# Sequence changes in a minibinder against bacterial ribosomal protein bS16

Target, small ribosomal subunit protein bS16: MVRIRLKRVGAKNKPFYRIVVADSRARRDGKCLDEIGTYNPLAKGENVTLDLQKVDLWLSRGAQPTETVASFIRRLRSAAGAAKAQAA

Starting minibinder: SKDYDLIIDLSYDEEEGIYEANVLVFKDGKEALVNIQLTKRELLLVDAGDEEEIEKQADYIFEENPYNAEVITREDLREILLEVVKKIMQ

Predicted starting complex, target first:
Amino acid sequence: MVRIRLKRVGAKNKPFYRIVVADSRARRDGKCLDEIGTYNPLAKGENVTLDLQKVDLWLSRGAQPTETVASFIRRLRSAAGAAKAQAA
Amino acid sequence: SKDYDLIIDLSYDEEEGIYEANVLVFKDGKEALVNIQLTKRELLLVDAGDEEEIEKQADYIFEENPYNAEVITREDLREILLEVVKKIMQ
């Protein structure tokens, strides 16, 4: 099963995460199929980035996000909708 | 009775024998992410209620995530650890 999940890549006292697409059978530090975003728990303000076009692509291919990633996707889609409406 | 909400992602690395949880915590309009990694032995000790192991793991996780003190207490984190272990053991 192909998942979209958080992968911790930061140092001990500097947590930082990539949002990756990976086969669920792969090792957690193994090769990823794609890297589509970041999560920085130390950031003040916007702490998630996601390439929403890649999100749409991988979801269409049957990739399953974890619940935390799903919440990030919803958050960023909501923010994108609000920014578009405001700019119009 | 808890004053926080959780989203819990669980995974298991068979090759290294590590149970991992990424826990998104919402408390008082603030957000934290707690990463928990346990060996099978650590998992079983916490599940059995071994207080020394529970406190050791809670301390380690709290110190590894410096943003925790801005959002959750050490006691919150202890309770989150226990909830994660229960969820793994289901």
């Amino acid at each position: 099963m192909v998942r979209i999940r958080l992968k911790r890549v930061g140092a001990k006292n500097k947590p930082f995460y990539r949002i990756v697409v990976a086969d669920s059978r792969a090792r957690r530090d193994g090769k990823c199929l794609d890297e589509i975003g970041t999560y920085n728990p130390l950031a003040k303000g916007e702490n998630v980035t996601l390439d929403l076009q890649k999100v749409d692509l991988w979801l269409s291919r049957g990739a399953q996000p974890t619940e935390t990633v799903a919440s990030f996707i919803r958050r960023l889609r909501s923010a994108a909708g609000a920014a578009k409406a405001q700019a119009a | 009775s808890k004053d926080y909400d959780l989203i819990i992602d669980l995974s298991y690395d068979e090759e290294e024998g590590i149970y991992e949880a990424n826990v998104l915590v919402f408390k008082d309009g603030k957000e934290a992410l707690v990463n928990i990694q346990l060996t099978k032995r650590e998992l079983l000790l916490v599940d059995a209620g071994d207080e020394e192991e529970i406190e050791k793991q809670a301390d380690y996780i709290f110190e590894e995530n410096p943003y925790n003190a801005e959002v959750i207490t050490r006691e919150d984190l202890r309770e989150i650890l226990l909830e994660v272990v229960k969820k793994i053991m289901q």

All structures were computed, and each change's effect was inferred from the predicted interface rather than measured.

## Variant 1: D9→K

D9→K was predicted to weaken binding severely relative to the starting design, which remained the parent sequence. Binder D9, in strand 1, had rested against target T66 and T68, hydrogen-bonding to both and to the backbone of E67 and T68. Lysine's long, positive side chain cannot accept hydrogen bonds, which may explain why no reliable complex was modelled.

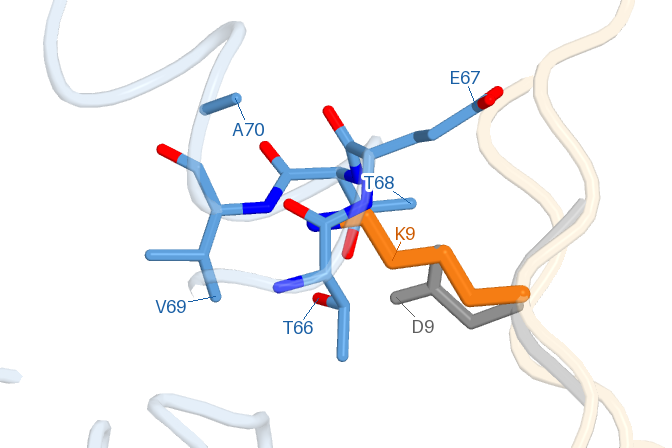
D9→K overlaid on the parent's pose, with the old side chain gray, the new one orange, and target residues including T66, E67 and T68 blue. Here and below, any dashes link polar atoms that lie close in one sampled model; some don't hold up in repeat predictions, and the text doesn't count them.

## Variant 2: L24→Y/F26→Y/Q37→R/E64→L

The L24→Y/F26→Y/Q37→R/E64→L variant scored far below the parent sequence and was dropped. Previously, binder L24 had contacted target F72, F26 had grazed target R75, Q37 had hydrogen-bonded to target R28, and E64 had formed a salt bridge with target R8. Removing an acid and adding an arginine near these basic residues was plausibly unfavorable, but the variant's placement was uncertain and no change could be singled out.

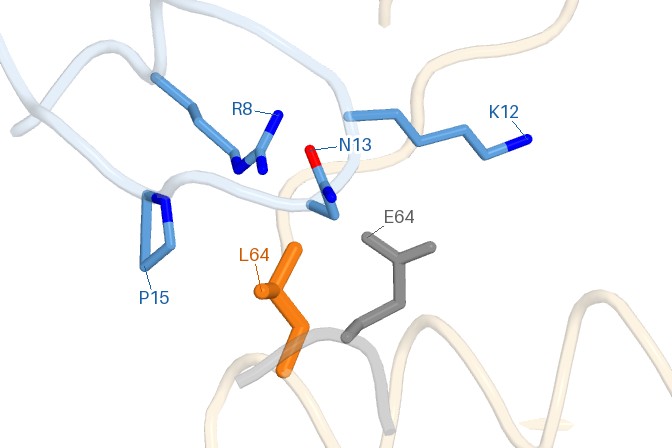
E64→L with target R8, K12, N13 and P15.

## Variant 3: I7→N

I7→N was predicted to be damaging and was not kept. In strand 1, binder I7 had lain against target E67 and T68, whereas asparagine reached only E67. Binder D9 also ended up near the like charge of target E67. The polar replacement probably gave up useful packing beside the hydrogen bonds of D9.

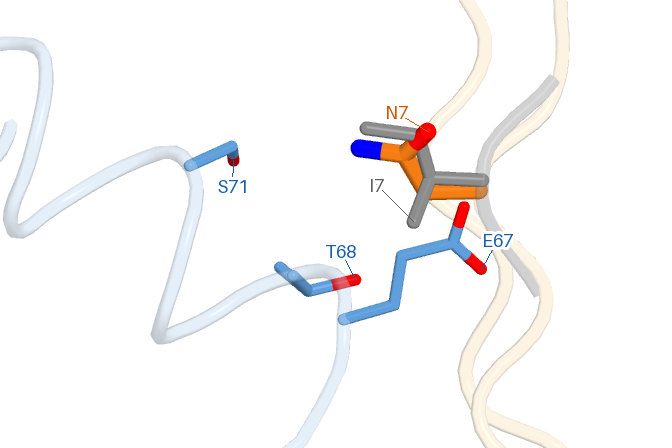
I7→N beside target E67, T68 and S71.

## Variant 4: D9→S/E15→K/E16→Q/L24→A

With D9→S/E15→K/E16→Q/L24→A, the design was predicted to bind far worse, so the parent sequence stood. The binder lost the carboxylate facing target T66 and T68, reversed a charge paired with target R27, and shortened the side chain touching target F72. Binder E16 had lacked a consistent partner. Any of these losses could have mattered, and the modelled complex was too uncertain to distinguish them.

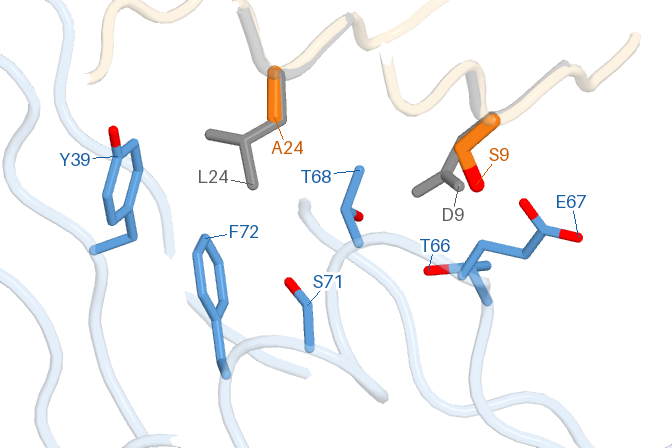
D9→S and L24→A overlaid on the parent's pose, near target T66, E67, T68 and F72.

## Variant 5: E15→Y

E15→Y was predicted to strengthen binding and entered the parent sequence. This binder loop position gave up its salt bridge with target R27 but still leaned against that residue, while binder D13 gained a hydrogen bond to the backbone of target R28. An aromatic ring can pair well with arginine, and this, or a small adjustment of the loop, may have outweighed the lost charge pair.

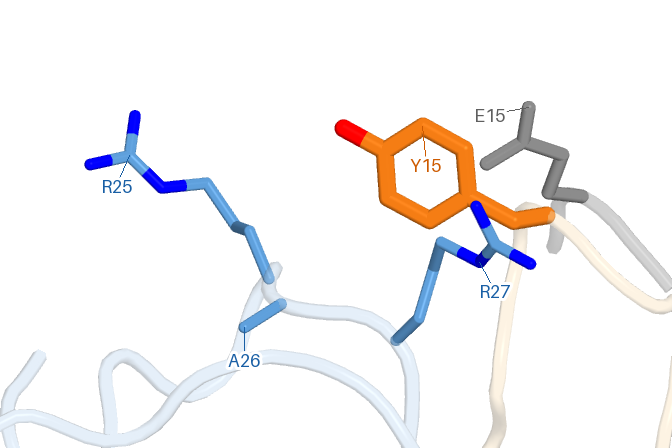
E15→Y with target R25, A26 and R27.

## Variant 6: D9→T

D9→T scored far below the new parent sequence and was discarded. No dependable arrangement of the chains emerged. Threonine can form hydrogen bonds, but its neutral, branched side chain apparently could not reproduce those that aspartate made with target T66, E67 and T68.

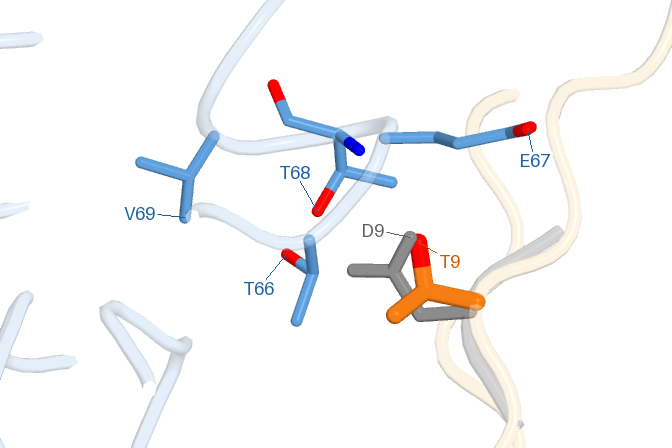
D9→T superimposed on the parent's pose beside target T66, E67 and T68.

## Variant 7: L24→Y

On its own, L24→Y was predicted to be highly damaging and was rejected. Leucine in binder strand 2 had made a hydrophobic contact with target F72; with tyrosine, the binder could not be placed reliably. The site may lack room for a larger ring with a polar tip. This change could have sufficed to explain variant 2.

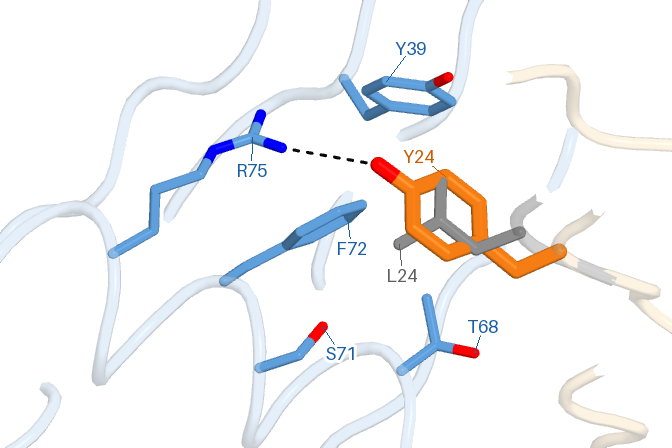
L24→Y among target Y39, T68, S71, F72 and R75.

## Variant 8: D9→Q

Much weaker binding was predicted for D9→Q, leaving the parent sequence unchanged. The binding geometry was again unresolved. Glutamine, like lysine and threonine, did not substitute for aspartate, suggesting that the hydroxyls and backbone of target T66 to T68 favor a short, negatively charged hydrogen-bond acceptor.

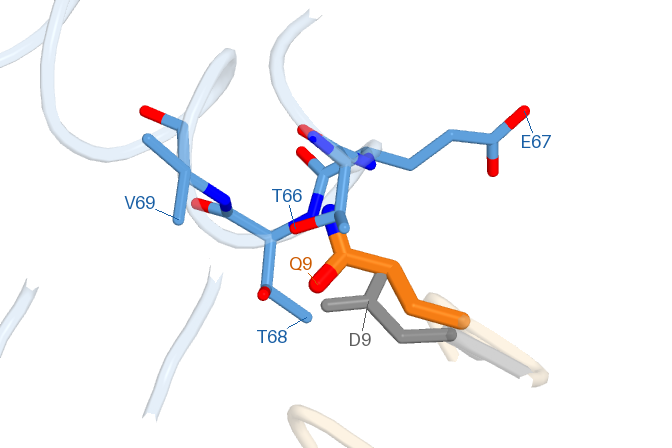
D9→Q superimposed on the parent's pose near target T66, E67 and T68.

## Variant 9: N35→R

N35→R was predicted to weaken binding and was set aside. The asparagine in binder strand 3 had only brushed target R8 and Y17. Arginine pressed against target R8, bringing positive charges together, and binder E16 and Q37 lost their bonds to target R28, although binder E20 gained a salt bridge there. Repulsion from target R8 was a likely cost.

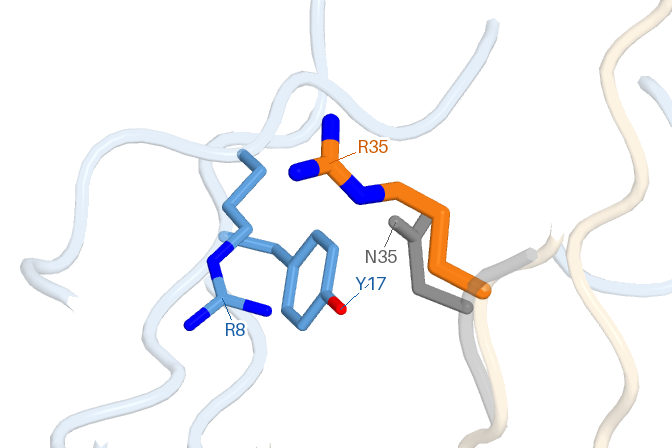
N35→R next to target R8 and Y17.

## Variant 10: E20→Q/N22→L/A32→V/Y67→T

The combination E20→Q/N22→L/A32→V/Y67→T scored far below the parent sequence and went no further. Binder Y67, in helix 3, had rested on target L42 and K44, and binder N22 on target L6. Binder E20 had scarcely reached target R28, and A32 had no regular partner. Losing the broad tyrosine ring may have hurt, but simultaneous changes and an unreliable complex left the cause open.

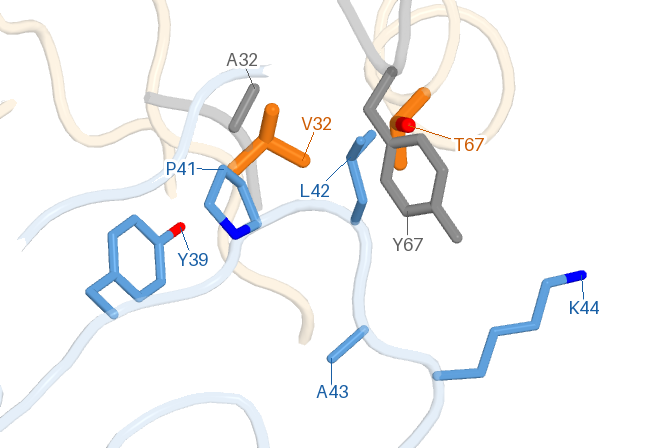
Y67→T and A32→V with target Y39, P41, L42 and K44.

## Variant 11: I7→Y

The I7→Y variant was predicted to bind worse, so isoleucine stayed. Tyrosine kept the contacts with target E67 and T68 and extended to S71, while the backbone of binder I8 gained a hydrogen bond to target E67. Elsewhere, however, binder E64 lost its salt bridge with target R8, and binder N65 left target P15. The bulkier ring may have shifted the binder, trading distant contacts for local ones.

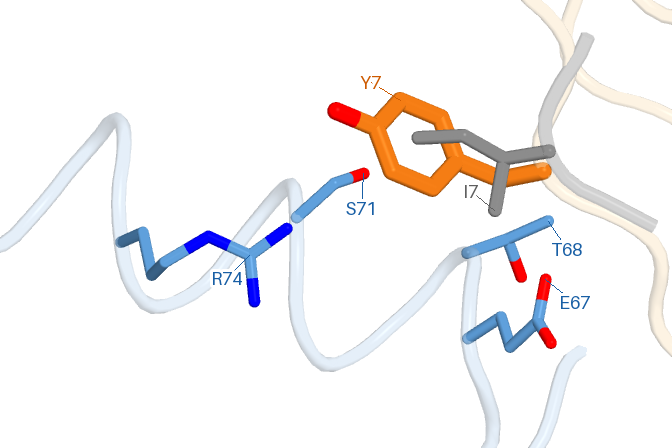
I7→Y with target E67, T68, S71 and R74.

## Variant 12: E16→D/E20→D/F26→N/E70→A

Together, E16→D/E20→D/F26→N/E70→A were predicted to be damaging and were not adopted. Binder E16 had formed a salt bridge with target R28, while binder E20, F26 and E70 had lightly touched target R28, R75 and K44, respectively. None of the smaller replacements held a contact, and binder D13 lost its packing and hydrogen bond with target R28. Reduced reach was a plausible shared cause.

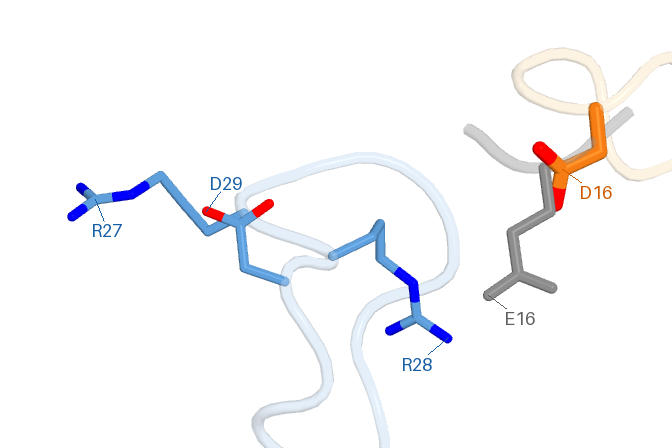
E16→D near target R27, R28 and D29.

## Variant 13: E63→Q

E63→Q was predicted to be tolerated, scoring about level with the parent sequence, which was retained. The glutamate in binder helix 2 had only skimmed target N13, and glutamine found no lasting partner, so little seemed to be at stake in this parent.

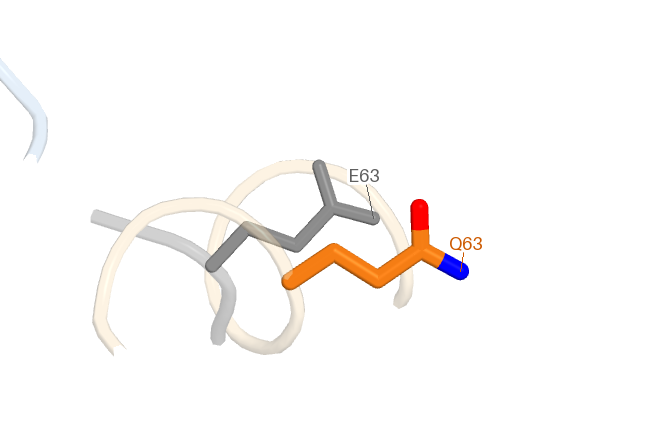
E63→Q, with no target residue near enough to draw.

## Variant 14: L33→I

L33→I was predicted to be advantageous and was carried forward alongside Y15. In binder strand 3, isoleucine maintained the packing against target Y17 and Y39 and exchanged target L6 for P41. Target N13 also gained a backbone-to-backbone hydrogen bond with binder E64 and a contact with binder P66. Branching closer to the backbone may have seated the binder better while preserving hydrophobic character.

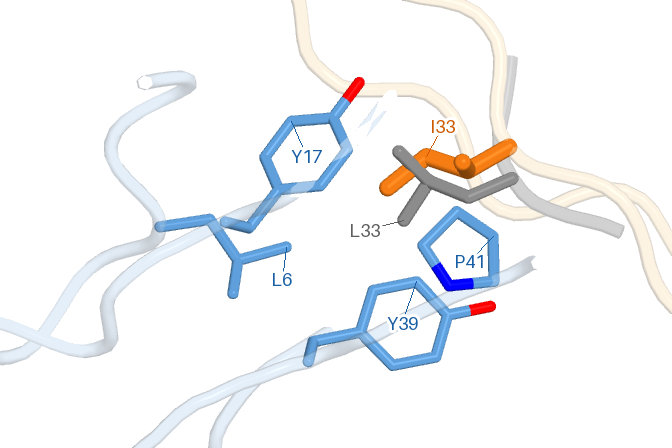
L33→I among target L6, Y17, Y39 and P41.

## Variant 15: E14→D/Y15→E/I33→K/E63→D

E14→D/Y15→E/I33→K/E63→D was predicted to weaken binding greatly, and the parent sequence stood. Lysine introduced a charge where binder I33 had met target Y17, Y39 and P41, and Y15→E undid an earlier gain. Binder E63, which in this parent formed a salt bridge with target K12, was shortened; binder E14 had no stable contact. Burying lysine was a plausible penalty, but it was not tested alone and the complex was poorly defined.

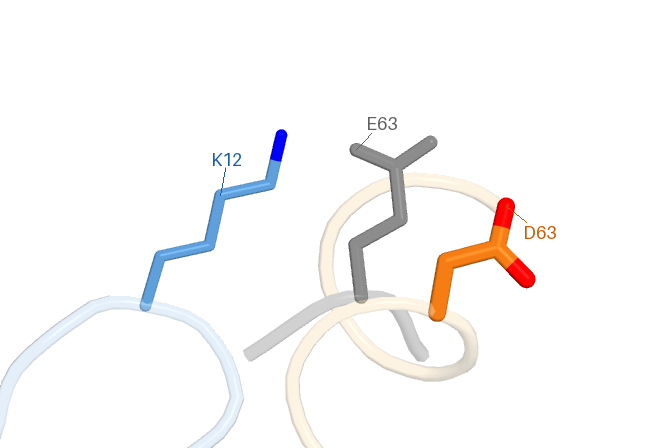
E63→D overlaid on the parent's pose beside target K12.

## Variant 16: S11→E

S11→E left predicted binding essentially unchanged and was not retained. Serine in binder strand 1 had made no persistent contact, whereas glutamate formed a salt bridge with target R3 and lay against R5. Binder Y67 gained contacts with target P15 and P41, but the backbone hydrogen bond between binder E64 and target N13 disappeared. Gains and losses may have cancelled.

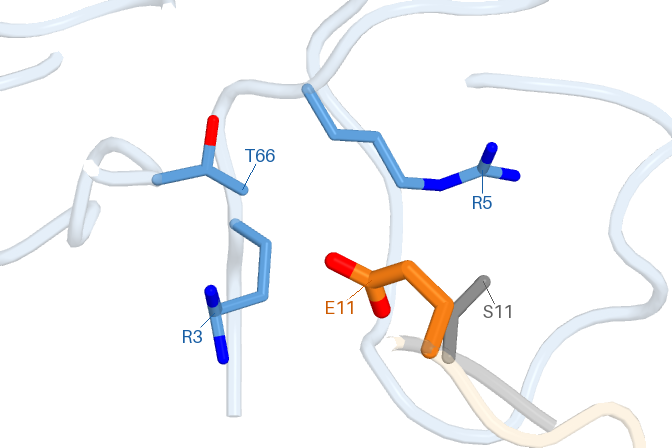
S11→E with target R3, R5 and T66.

## Variant 17: S11→E/Q37→E/T39→N/N65→D

S11→E/Q37→E/T39→N/N65→D was predicted to strengthen binding, and all four changes were kept. Binder E11, E37 and D65 formed new salt bridges with target R3, R28 and R8, respectively. Binder loop position 65 still touched target P15, while position 39 stayed without a partner. Matching acids to this arginine-rich surface probably helped, though no single change could be credited, and S11→E alone had been neutral.

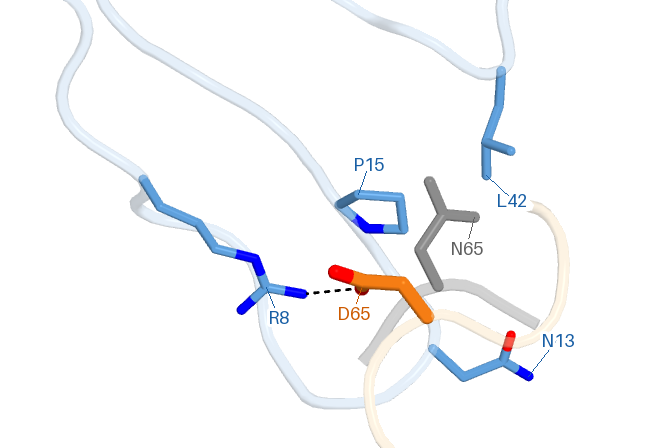
N65→D with target R8, N13, P15 and L42.

## The resulting design

The best design carried S11→E/E15→Y/L33→I/Q37→E/T39→N/N65→D. It was predicted to bind far better than the start, through a confidently modelled interface.

Final sequence: SKDYDLIIDLEYDEYEGIYEANVLVFKDGKEAIVNIELNKRELLLVDAGDEEEIEKQADYIFEEDPYNAEVITREDLREILLEVVKKIMQ

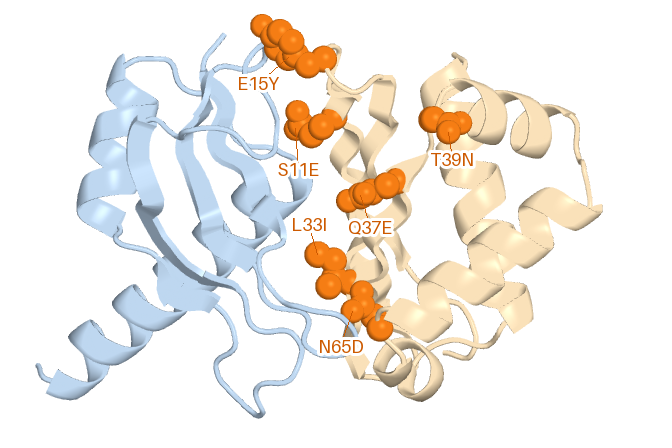
The final complex, with the target pale blue, the binder pale orange and side chains that differ from the start as orange spheres.

## What this target wants from a binder

The predictions most clearly favored aspartate at binder position 9, hydrogen-bonded to target T66, E67 and T68. They also favored aliphatic side chains of particular shapes: isoleucine at binder position 7 against target E67, leucine at 24 against target T68 and F72, and isoleucine at 33 against target Y17, Y39 and P41.

Around these, the predictions preferred tyrosine at binder position 15 beside target R27 and, as a group, acids at 11, 37 and 65 facing target arginines. Binder Y67 covered target P15, P41 and L42, and binder E31 bonded to target Y39, N47 and R75, although neither was tested individually.

The predictions argued against replacing binder D9, putting tyrosine at 7 or 24, putting a small polar residue at 7, or placing a positive charge at 35 beside target R8. Combined changes suggested, less firmly, avoiding a charge at 33 and keeping the acids near target R28 long enough to reach it.